Mutating a minibinder against methylamine utilization protein

The target was methylamine utilization protein from Alphaproteobacteria.

Target sequence: MCIAIVSGLIAGSAWAAGPYAISQKNREFQPGQIAINRGEALRFVNDDGELLHHAYLASPTFQFDSGDQKPGSSFTVAFPTSGTFTVRCAIHPKMKLLVKVN

Starting binder: DEKRFEEIMEEILRSLESGNVTPKRLKEMVRELIKLTEKSDPLTAFALRNDLKIVEKYENFSPKVIKFLGVQLKSFYESYQ

Computed backbone of the complex, before any changes:
Amino acid sequence: MCIAIVSGLIAGSAWAAGPYAISQKNREFQPGQIAINRGEALRFVNDDGELLHHAYLASPTFQFDSGDQKPGSSFTVAFPTSGTFTVRCAIHPKMKLLVKVN
Amino acid sequence: DEKRFEEIMEEILRSLESGNVTPKRLKEMVRELIKLTEKSDPLTAFALRNDLKIVEKYENFSPKVIKFLGVQLKSFYESYQ
């Protein structure tokens, strides 16, 4: 009986993994790198108590821009395309996150 | 011109700490930093344009606004260094 195998495949289509939390604190993305699967999402949380942050990605295949992120706010984005991406802060120029999307 | 950038940045932070700064003067100093970096360091110039947008939200500089801008621009400079 192959019901369990078929159920596993169908259940995979009904589930979205994540979102995986990325903390923006101490002028860093924490973690500073992450590997996720195509279609999975990241949730950026501004954990700095008095600073604005601003997560963005400018690449040829996928782009996003959170706008100004107030302290305590969050921003969620799905990564629909495989590849390696560098997410940056538009306010803190050396702040970066490496995202490998399988 | 890294020395000029640092001199202007230190003046920005000093003026915000003292409270002796107008919105016009602060915007002028940030625009000068953008000009110094736009060709050689485009990521820093982009961050400075976002700093300018933040400053532009405030037509008047109350003590609370000056403290916020001081903290925000200092954090930018610490990331730059």
């Amino acid at each position: 009986m192959c019901i369990a195998i078929v159920s596993g495949l169908i259940a995979g289509s009904a589930w979205a993994a994540g979102p995986y939390a990325i903390s923006q604190k101490n002028r860093e993305f924490q973690p500073g790198q992450i590997a996720i699967n195509r279609g999975e999402a990241l949730r950026f949380v501004n954990d700095d108590g008095e600073l604005l942050h601003h997560a963005y990605l400018a690449s040829p295949t996928f782009q996003f821009d959170s706008g100004d992120q107030k302290p305590g706010s969050s921003f969620t984005v799905a990564f629909p395309t495989s590849g390696t991406f560098t997410v940056r802060c538009a306010i803190h120029p050396k702040m970066k996150l490496l995202v490998k999307v399988n | 011109d890294e020395k000029r950038f640092e001199e202007i940045m230190e003046e920005i932070l000093r003026s915000l700490e003292s409270g002796n700064v107008t919105p016009k003067r602060l915007k002028e100093m940030v625009r000068e930093l953008i000009k110094l970096t736009e060709k050689s360091d485009p990521l820093t110039a982009f961050a400075l344009r976002n700093d300018l947008k933040i400053v532009e939200k405030y037509e008047n500089f109350s003590p609370k606004v000056i403290k916020f801008l001081g903290v925000q621009l200092k954090s930018f400079y610490e990331s730059y260094q």

Every structure and every effect on binding described here came from computation, and none was measured in an experiment.

The first candidate carried Val71Arg, in the binder's fourth helix, where valine rested against the target's Glu50. Where this mutation was made, predicted affinity slipped below that of the starting design, which remained the reference, meaning the best design so far. Arginine beside glutamate might suggest a salt bridge, but the complex could not be modelled reliably, so no contacts were available to explain the loss.

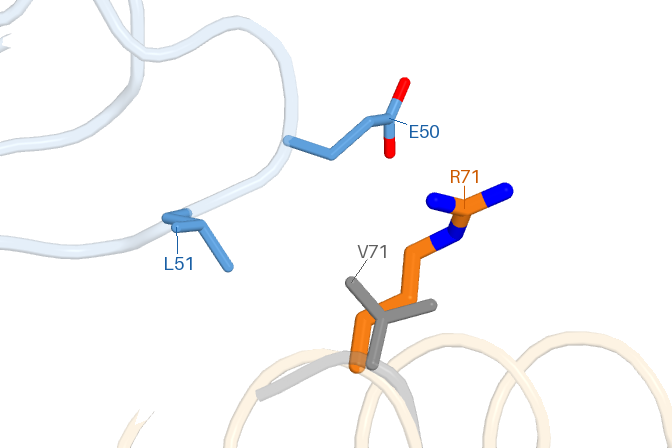
Binder mutation Val71Arg, with the old side chain in gray, the new one in orange and the target's Glu50 and Leu51 in blue. Each close-up shows one of several predicted models, with close polar atoms joined by dashes; only those that persist from model to model count as bonds in the text.

The next candidate combined Phe46Leu and Asn50Ser in the binder's third helix. Phe46 lay against the target's Tyr56 and Ala90, while Asn50 touched that alanine and hydrogen-bonded to its backbone. Should the binder carry both, the prediction ran, its affinity would fall. No dependable binding arrangement emerged. Both replacements were smaller and may have covered the Ala90 patch less well, though neither could be blamed individually.

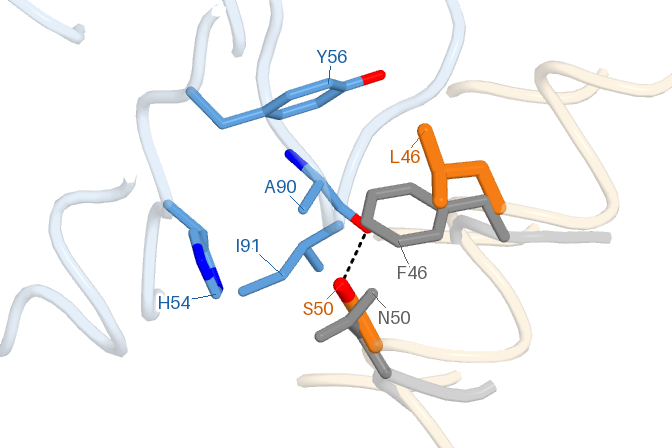
Binder mutations Phe46Leu and Asn50Ser, with the target's His54, Tyr56, Ala90 and Ile91.

Ser79Asp changed a fourth-helix serine that touched the target's His92 and hydrogen-bonded to the backbone of its Lys94. The affinity verdict was a large predicted improvement over the reference. Aspartate kept both interactions, settled against Lys94 and added a hydrogen bond to it through the binder's own backbone. A negative side chain probably suited this area, with the target's positive Lys94 and Arg27 nearby. This candidate became the reference, so Asp79 was carried forward.

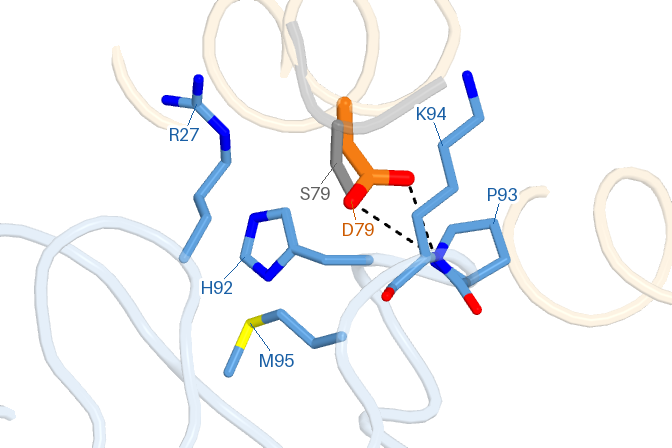
Binder mutation Ser79Asp among the target's Arg27, His92, Pro93, Lys94 and Met95.

Ile54Phe replaced a third-helix isoleucine nestled against the target's Leu52 and Ile91. With this mutation in place, computed affinity dropped steeply. Phenylalanine kept Leu52 but lost Ile91. The binder's Gln72 also came away from the target's Leu51 and Leu52, although it gained a hydrogen bond to the backbone of target Glu50. The ring was hydrophobic enough, but its shape seemingly fitted poorly and disturbed the neighbouring helix's contacts.

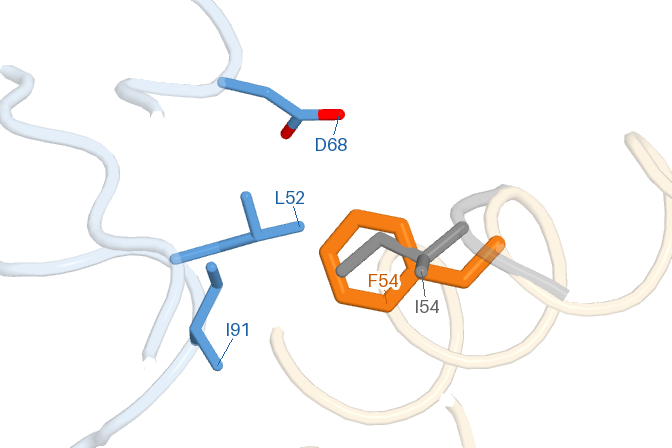
Binder mutation Ile54Phe beside the target's Leu52, Asp68 and Ile91.

Ile54Val shortened the same isoleucine, next to the target's Leu52 and Ile91, by one carbon. A binder carrying it was expected to lose affinity relative to the reference. Valine still met Leu52 but no longer reached Ile91. Since both side chains are hydrophobic and branch at the same point, the result suggested that isoleucine's length was part of its fit.

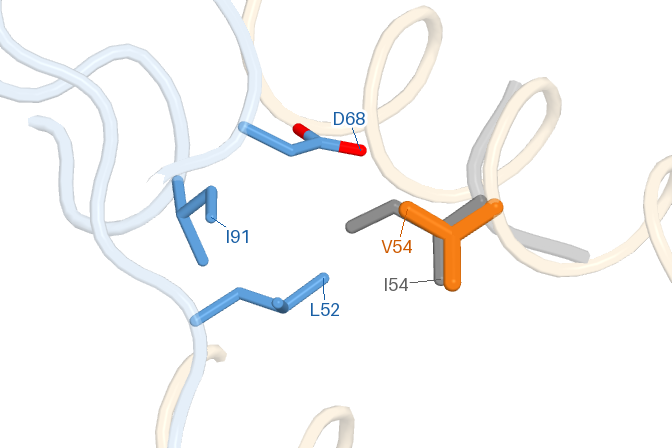
Binder mutation Ile54Val, with the target's Leu52, Asp68 and Ile91.

Leu43Trp and Ser75Arg came together. In the reference, third-helix Leu43 only grazed the target's Tyr56, Arg88 and Pro93, while fourth-helix Ser75 sat against target Leu51 and hydrogen-bonded to target His92. The modelled result for affinity was a steep decline, and the binder could not be placed with confidence. Both replacements added considerable bulk, and one removed serine's hydroxyl, so crowding or a lost hydrogen bond was plausible. Their separate effects were unknown.

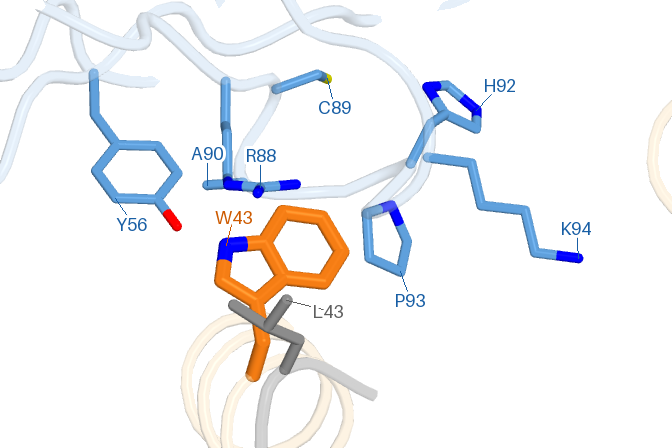
Binder mutation Leu43Trp, laid onto the earlier design's pose, with target residues including Tyr56, Arg88 and Pro93.

Another pair was Phe46Tyr and Ser75Leu, altering the ring that met the target's Tyr56 and Ala90 and the serine that met its Leu51 and His92. Where both were made, predicted affinity fell far below the reference. The binding geometry was too uncertain to read. Leucine could not have supplied serine's hydrogen bond to His92, and both candidates that replaced Ser75 fared badly, but tyrosine's added hydroxyl could also have been responsible here.

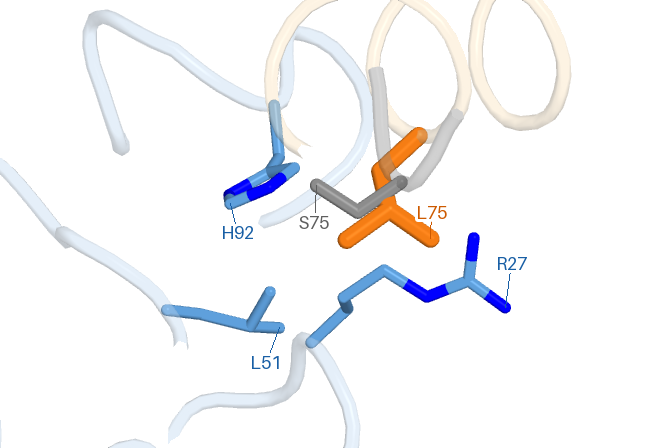
Binder mutation Ser75Leu near the target's Arg27, Leu51 and His92.

Ile54Tyr returned to the isoleucine that contacted the target's Leu52 and Ile91. Should the binder carry tyrosine there, its affinity was predicted to fall sharply. Yet tyrosine kept both contacts and also reached target Asp68, forming a hydrogen bond. Elsewhere, the binder's Gln72 traded its contact with target Leu51 for a hydrogen bond to the backbone of target Glu50, and binder Asp79 lost the bond from its backbone to target Lys94. As with phenylalanine, a bulky ring probably shifted the wider interface, at a cost that outweighed the local gains.

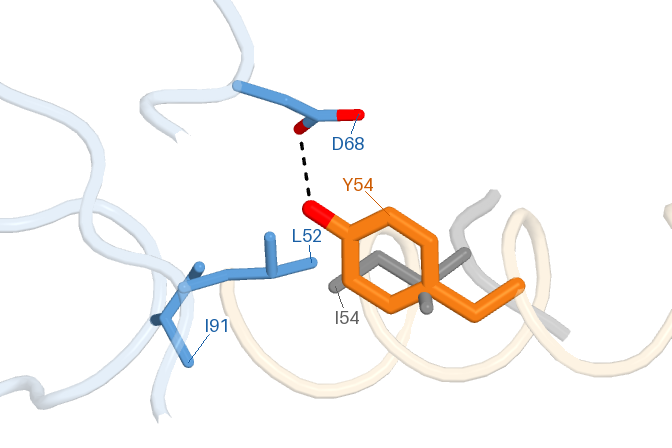
Binder mutation Ile54Tyr alongside the target's Leu52, Asp68 and Ile91.

Asp79Leu replaced the aspartate that lay against the target's His92 and Lys94 and hydrogen-bonded with that lysine. The computed verdict on affinity was a large decline from the reference. No trustworthy complex was obtained. Leucine is roughly aspartate's shape but lacks both its charge and the side-chain hydrogen bonding it shares with serine, so this position appeared to need polarity.

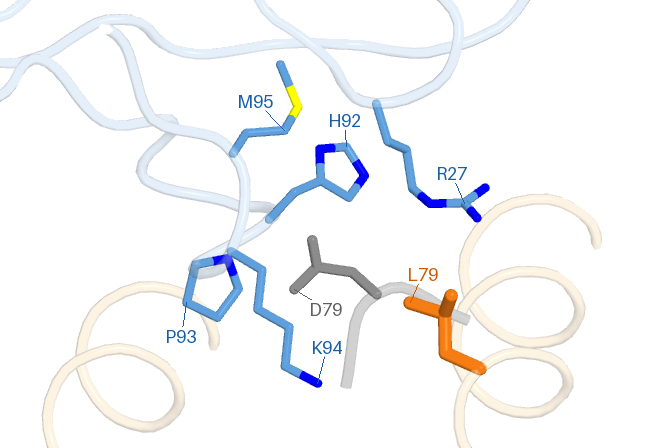
Binder mutation Asp79Leu, laid onto the earlier design's pose, with target residues including Arg27, His92 and Lys94.

Phe68His and Phe76Val changed two rings on the binder's fourth helix. Phe68 leaned on the target's Leu52, while Phe76 only skimmed its Ile91, His92 and Pro93. With both mutations made, modelled affinity sank a long way. The binder's position on the target was left unresolved. Loss of hydrophobic surface was a reasonable guess, but this pair alone could not show which mutation mattered.

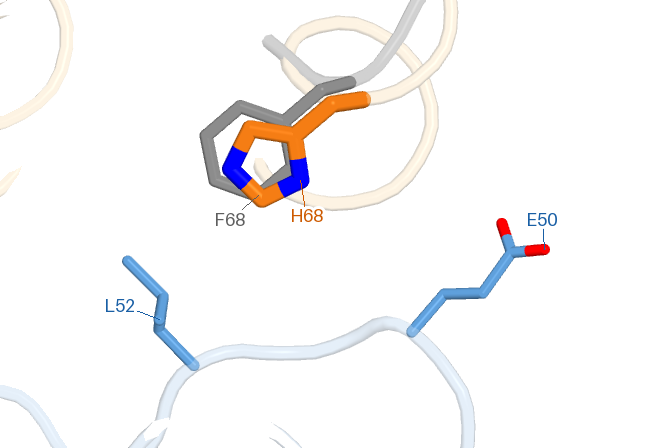
Binder mutation Phe68His beside the target's Glu50 and Leu52.

Phe68Tyr added a hydroxyl to the ring resting on the target's Leu52. A binder carrying it was expected to bind much more weakly than the reference. Tyrosine made only glancing contact with target Glu50 and Leu52, and the backbone of binder Asp79 again lost its hydrogen bond to target Lys94. The leucine seemed to prefer a wholly nonpolar partner, a reading also consistent with the histidine-containing pair.

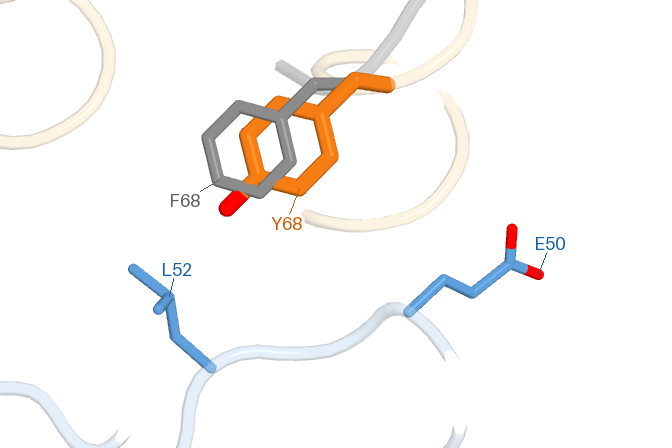
Binder mutation Phe68Tyr, with the target's Glu50 and Leu52.

Thr22Arg and Asp51His were tried together. Thr22, in a binder loop, had no consistent contact with the target, and third-helix Asp51 just brushed target Ile91. The affinity verdict was a predicted improvement over the reference. Arg22 likewise found no lasting partner, whereas His51 settled against Ile91. Removing a negative charge beside that hydrophobic residue may have helped, though an indirect contribution from Arg22 could not be excluded. Both mutations joined Asp79 in the new reference.

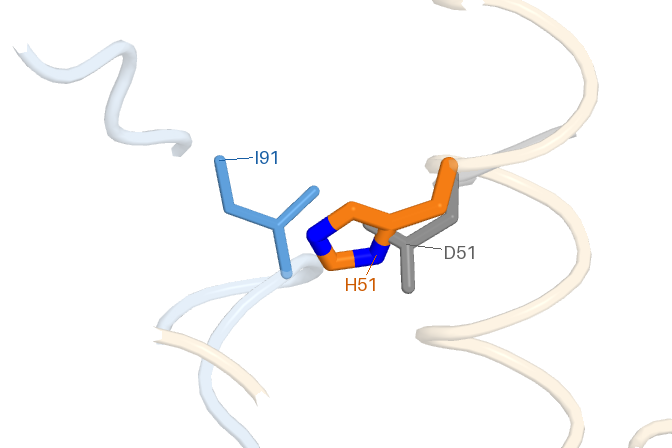
Binder mutation Asp51His next to the target's Ile91.

Phe76Val was then made alone, in a reference where Phe76 sat against the target's Pro93. Where valine took its place, computed affinity slipped. It lost Pro93 and only grazed target Ile91. Binder Asp79 gained a salt bridge to target Arg27 but lost its contact with His92 and its bond to the Lys94 backbone. Binder Gln72 swapped contact with target Leu52 for a bond to the Glu50 backbone, and binder Asn50 reached target Ile91. The large ring may therefore have both covered the proline and kept its helix seated.

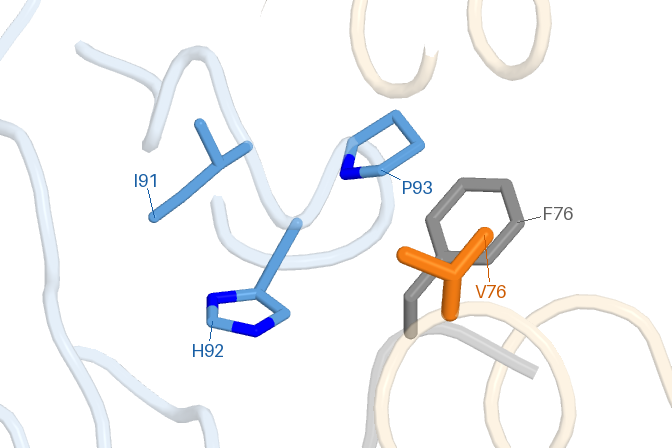
Binder mutation Phe76Val near the target's Ile91, His92 and Pro93.

Ala47Ser and His51Gln altered third-helix residues that both touched the target's Ile91, with the alanine also meeting its Pro93. Should the binder carry this pair, its affinity was predicted to fall. Serine kept alanine's contacts, and glutamine exchanged histidine's packing for a hydrogen bond to the Ile91 backbone. The binder's Asn50 and Ile54 even gained contact with target Ala90 and Ile91, respectively. These contacts did not explain the decline, though burying polar groups against a hydrophobic patch may have been costly.

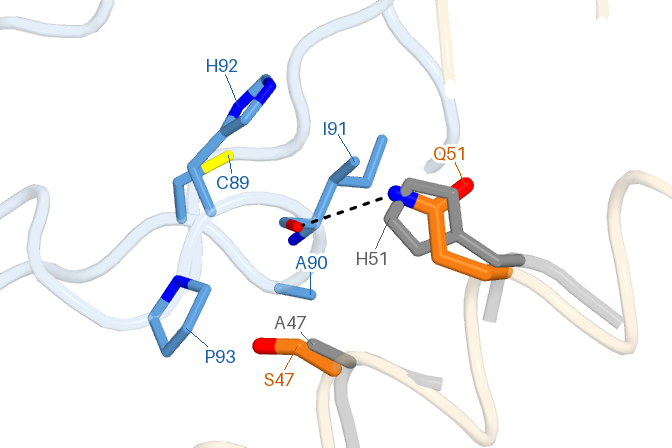
Binder mutations Ala47Ser and His51Gln, with the target's Cys89 through Pro93.

His51Ile put a branched hydrocarbon in place of the histidine lying against the target's Ile91. The computed result for affinity was an improvement over the reference. Isoleucine touched Ile91 only lightly. Binder Gln72 gained a hydrogen bond to the backbone of target Glu50, while binder Asn50 lost its bond to the backbone of target Ala90. A nonpolar residue may have suited these surroundings better than aspartate, histidine or glutamine, but the contacts gave no clear explanation. Ile51 was kept in the new reference.

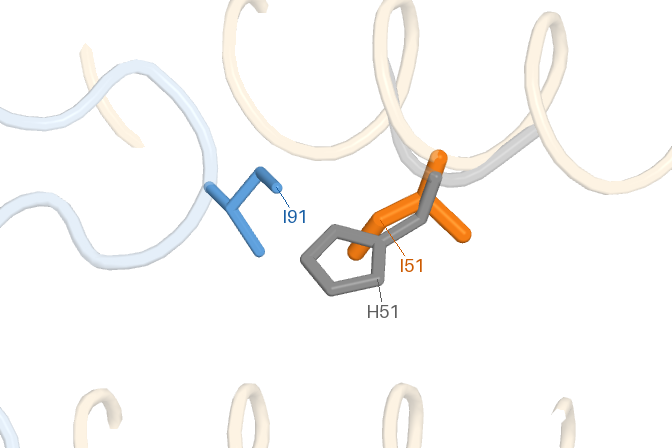
Binder mutation His51Ile beside the target's Ile91.

Phe46Glu replaced the ring that lay against the target's Tyr56 and Ala90. With this mutation made, predicted affinity dropped steeply. Glutamate lost Tyr56 and scarcely reached Ala90, and binder Leu43 came away from target Arg88, although binder Asn50 recovered its bond to the Ala90 backbone. This patch probably favored a large nonpolar ring, which also fitted the paired candidates that had leucine or tyrosine here.

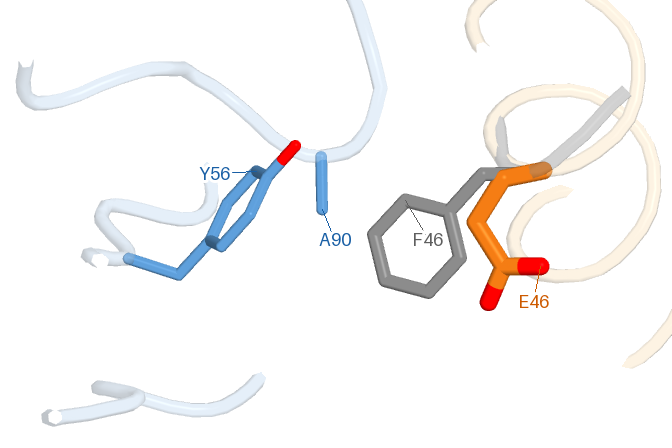
Binder mutation Phe46Glu, with the target's Tyr56 and Ala90.

The best design overall carried Thr22Arg, Asp51Ile and Ser79Asp relative to the start. Its interface was modelled with confidence, and its predicted binding was far better than the starting binder's.

Final binder: DEKRFEEIMEEILRSLESGNVRPKRLKEMVRELIKLTEKSDPLTAFALRNILKIVEKYENFSPKVIKFLGVQLKSFYEDYQ

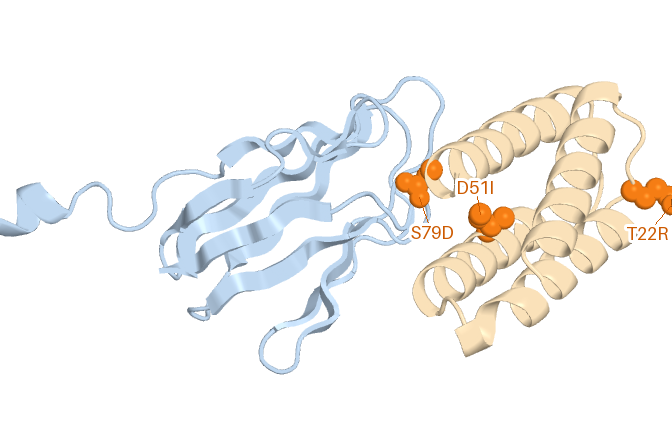
The whole final complex, with the target in pale blue, the binder in pale orange and the side chains that differ from the start as orange spheres.

The predictions favored a binder that presented a largely hydrophobic face across its third and fourth helices. On the third, that meant Phe46 against the target's Tyr56 and Ala90, small Ala47 against its Ile91 and Pro93, and Leu43 by its Arg88. Isoleucine was the best residue tried both at binder position 51, near target Ile91, and at position 54, against target Leu52, Asp68 and Ile91. On the fourth helix, Phe68, Val71 and Phe76 covered the target's Leu52, Glu50 and Pro93, respectively.

Among polar positions, the clearest predicted preference was for aspartate at binder position 79, beside the target's His92 and Lys94. The best design also kept hydrogen bonds from Ser75 to target His92, from Gln72 to the backbone of target Glu50 and Leu52, and from the Tyr80 backbone to target Lys94, plus salt bridges from Lys57 to target Asp68 and from Glu78 to target Arg27. Of those five binder residues, only Ser75 was mutated, and never alone.

The predictions disfavored aromatic rings or a shorter side chain at binder position 54, a more polar ring at 68, arginine at 71, valine at 76, glutamate at 46 and leucine at 79. Less certainly, since the evidence came from pairs, they also argued against bulk at 75 and a polar group at 47.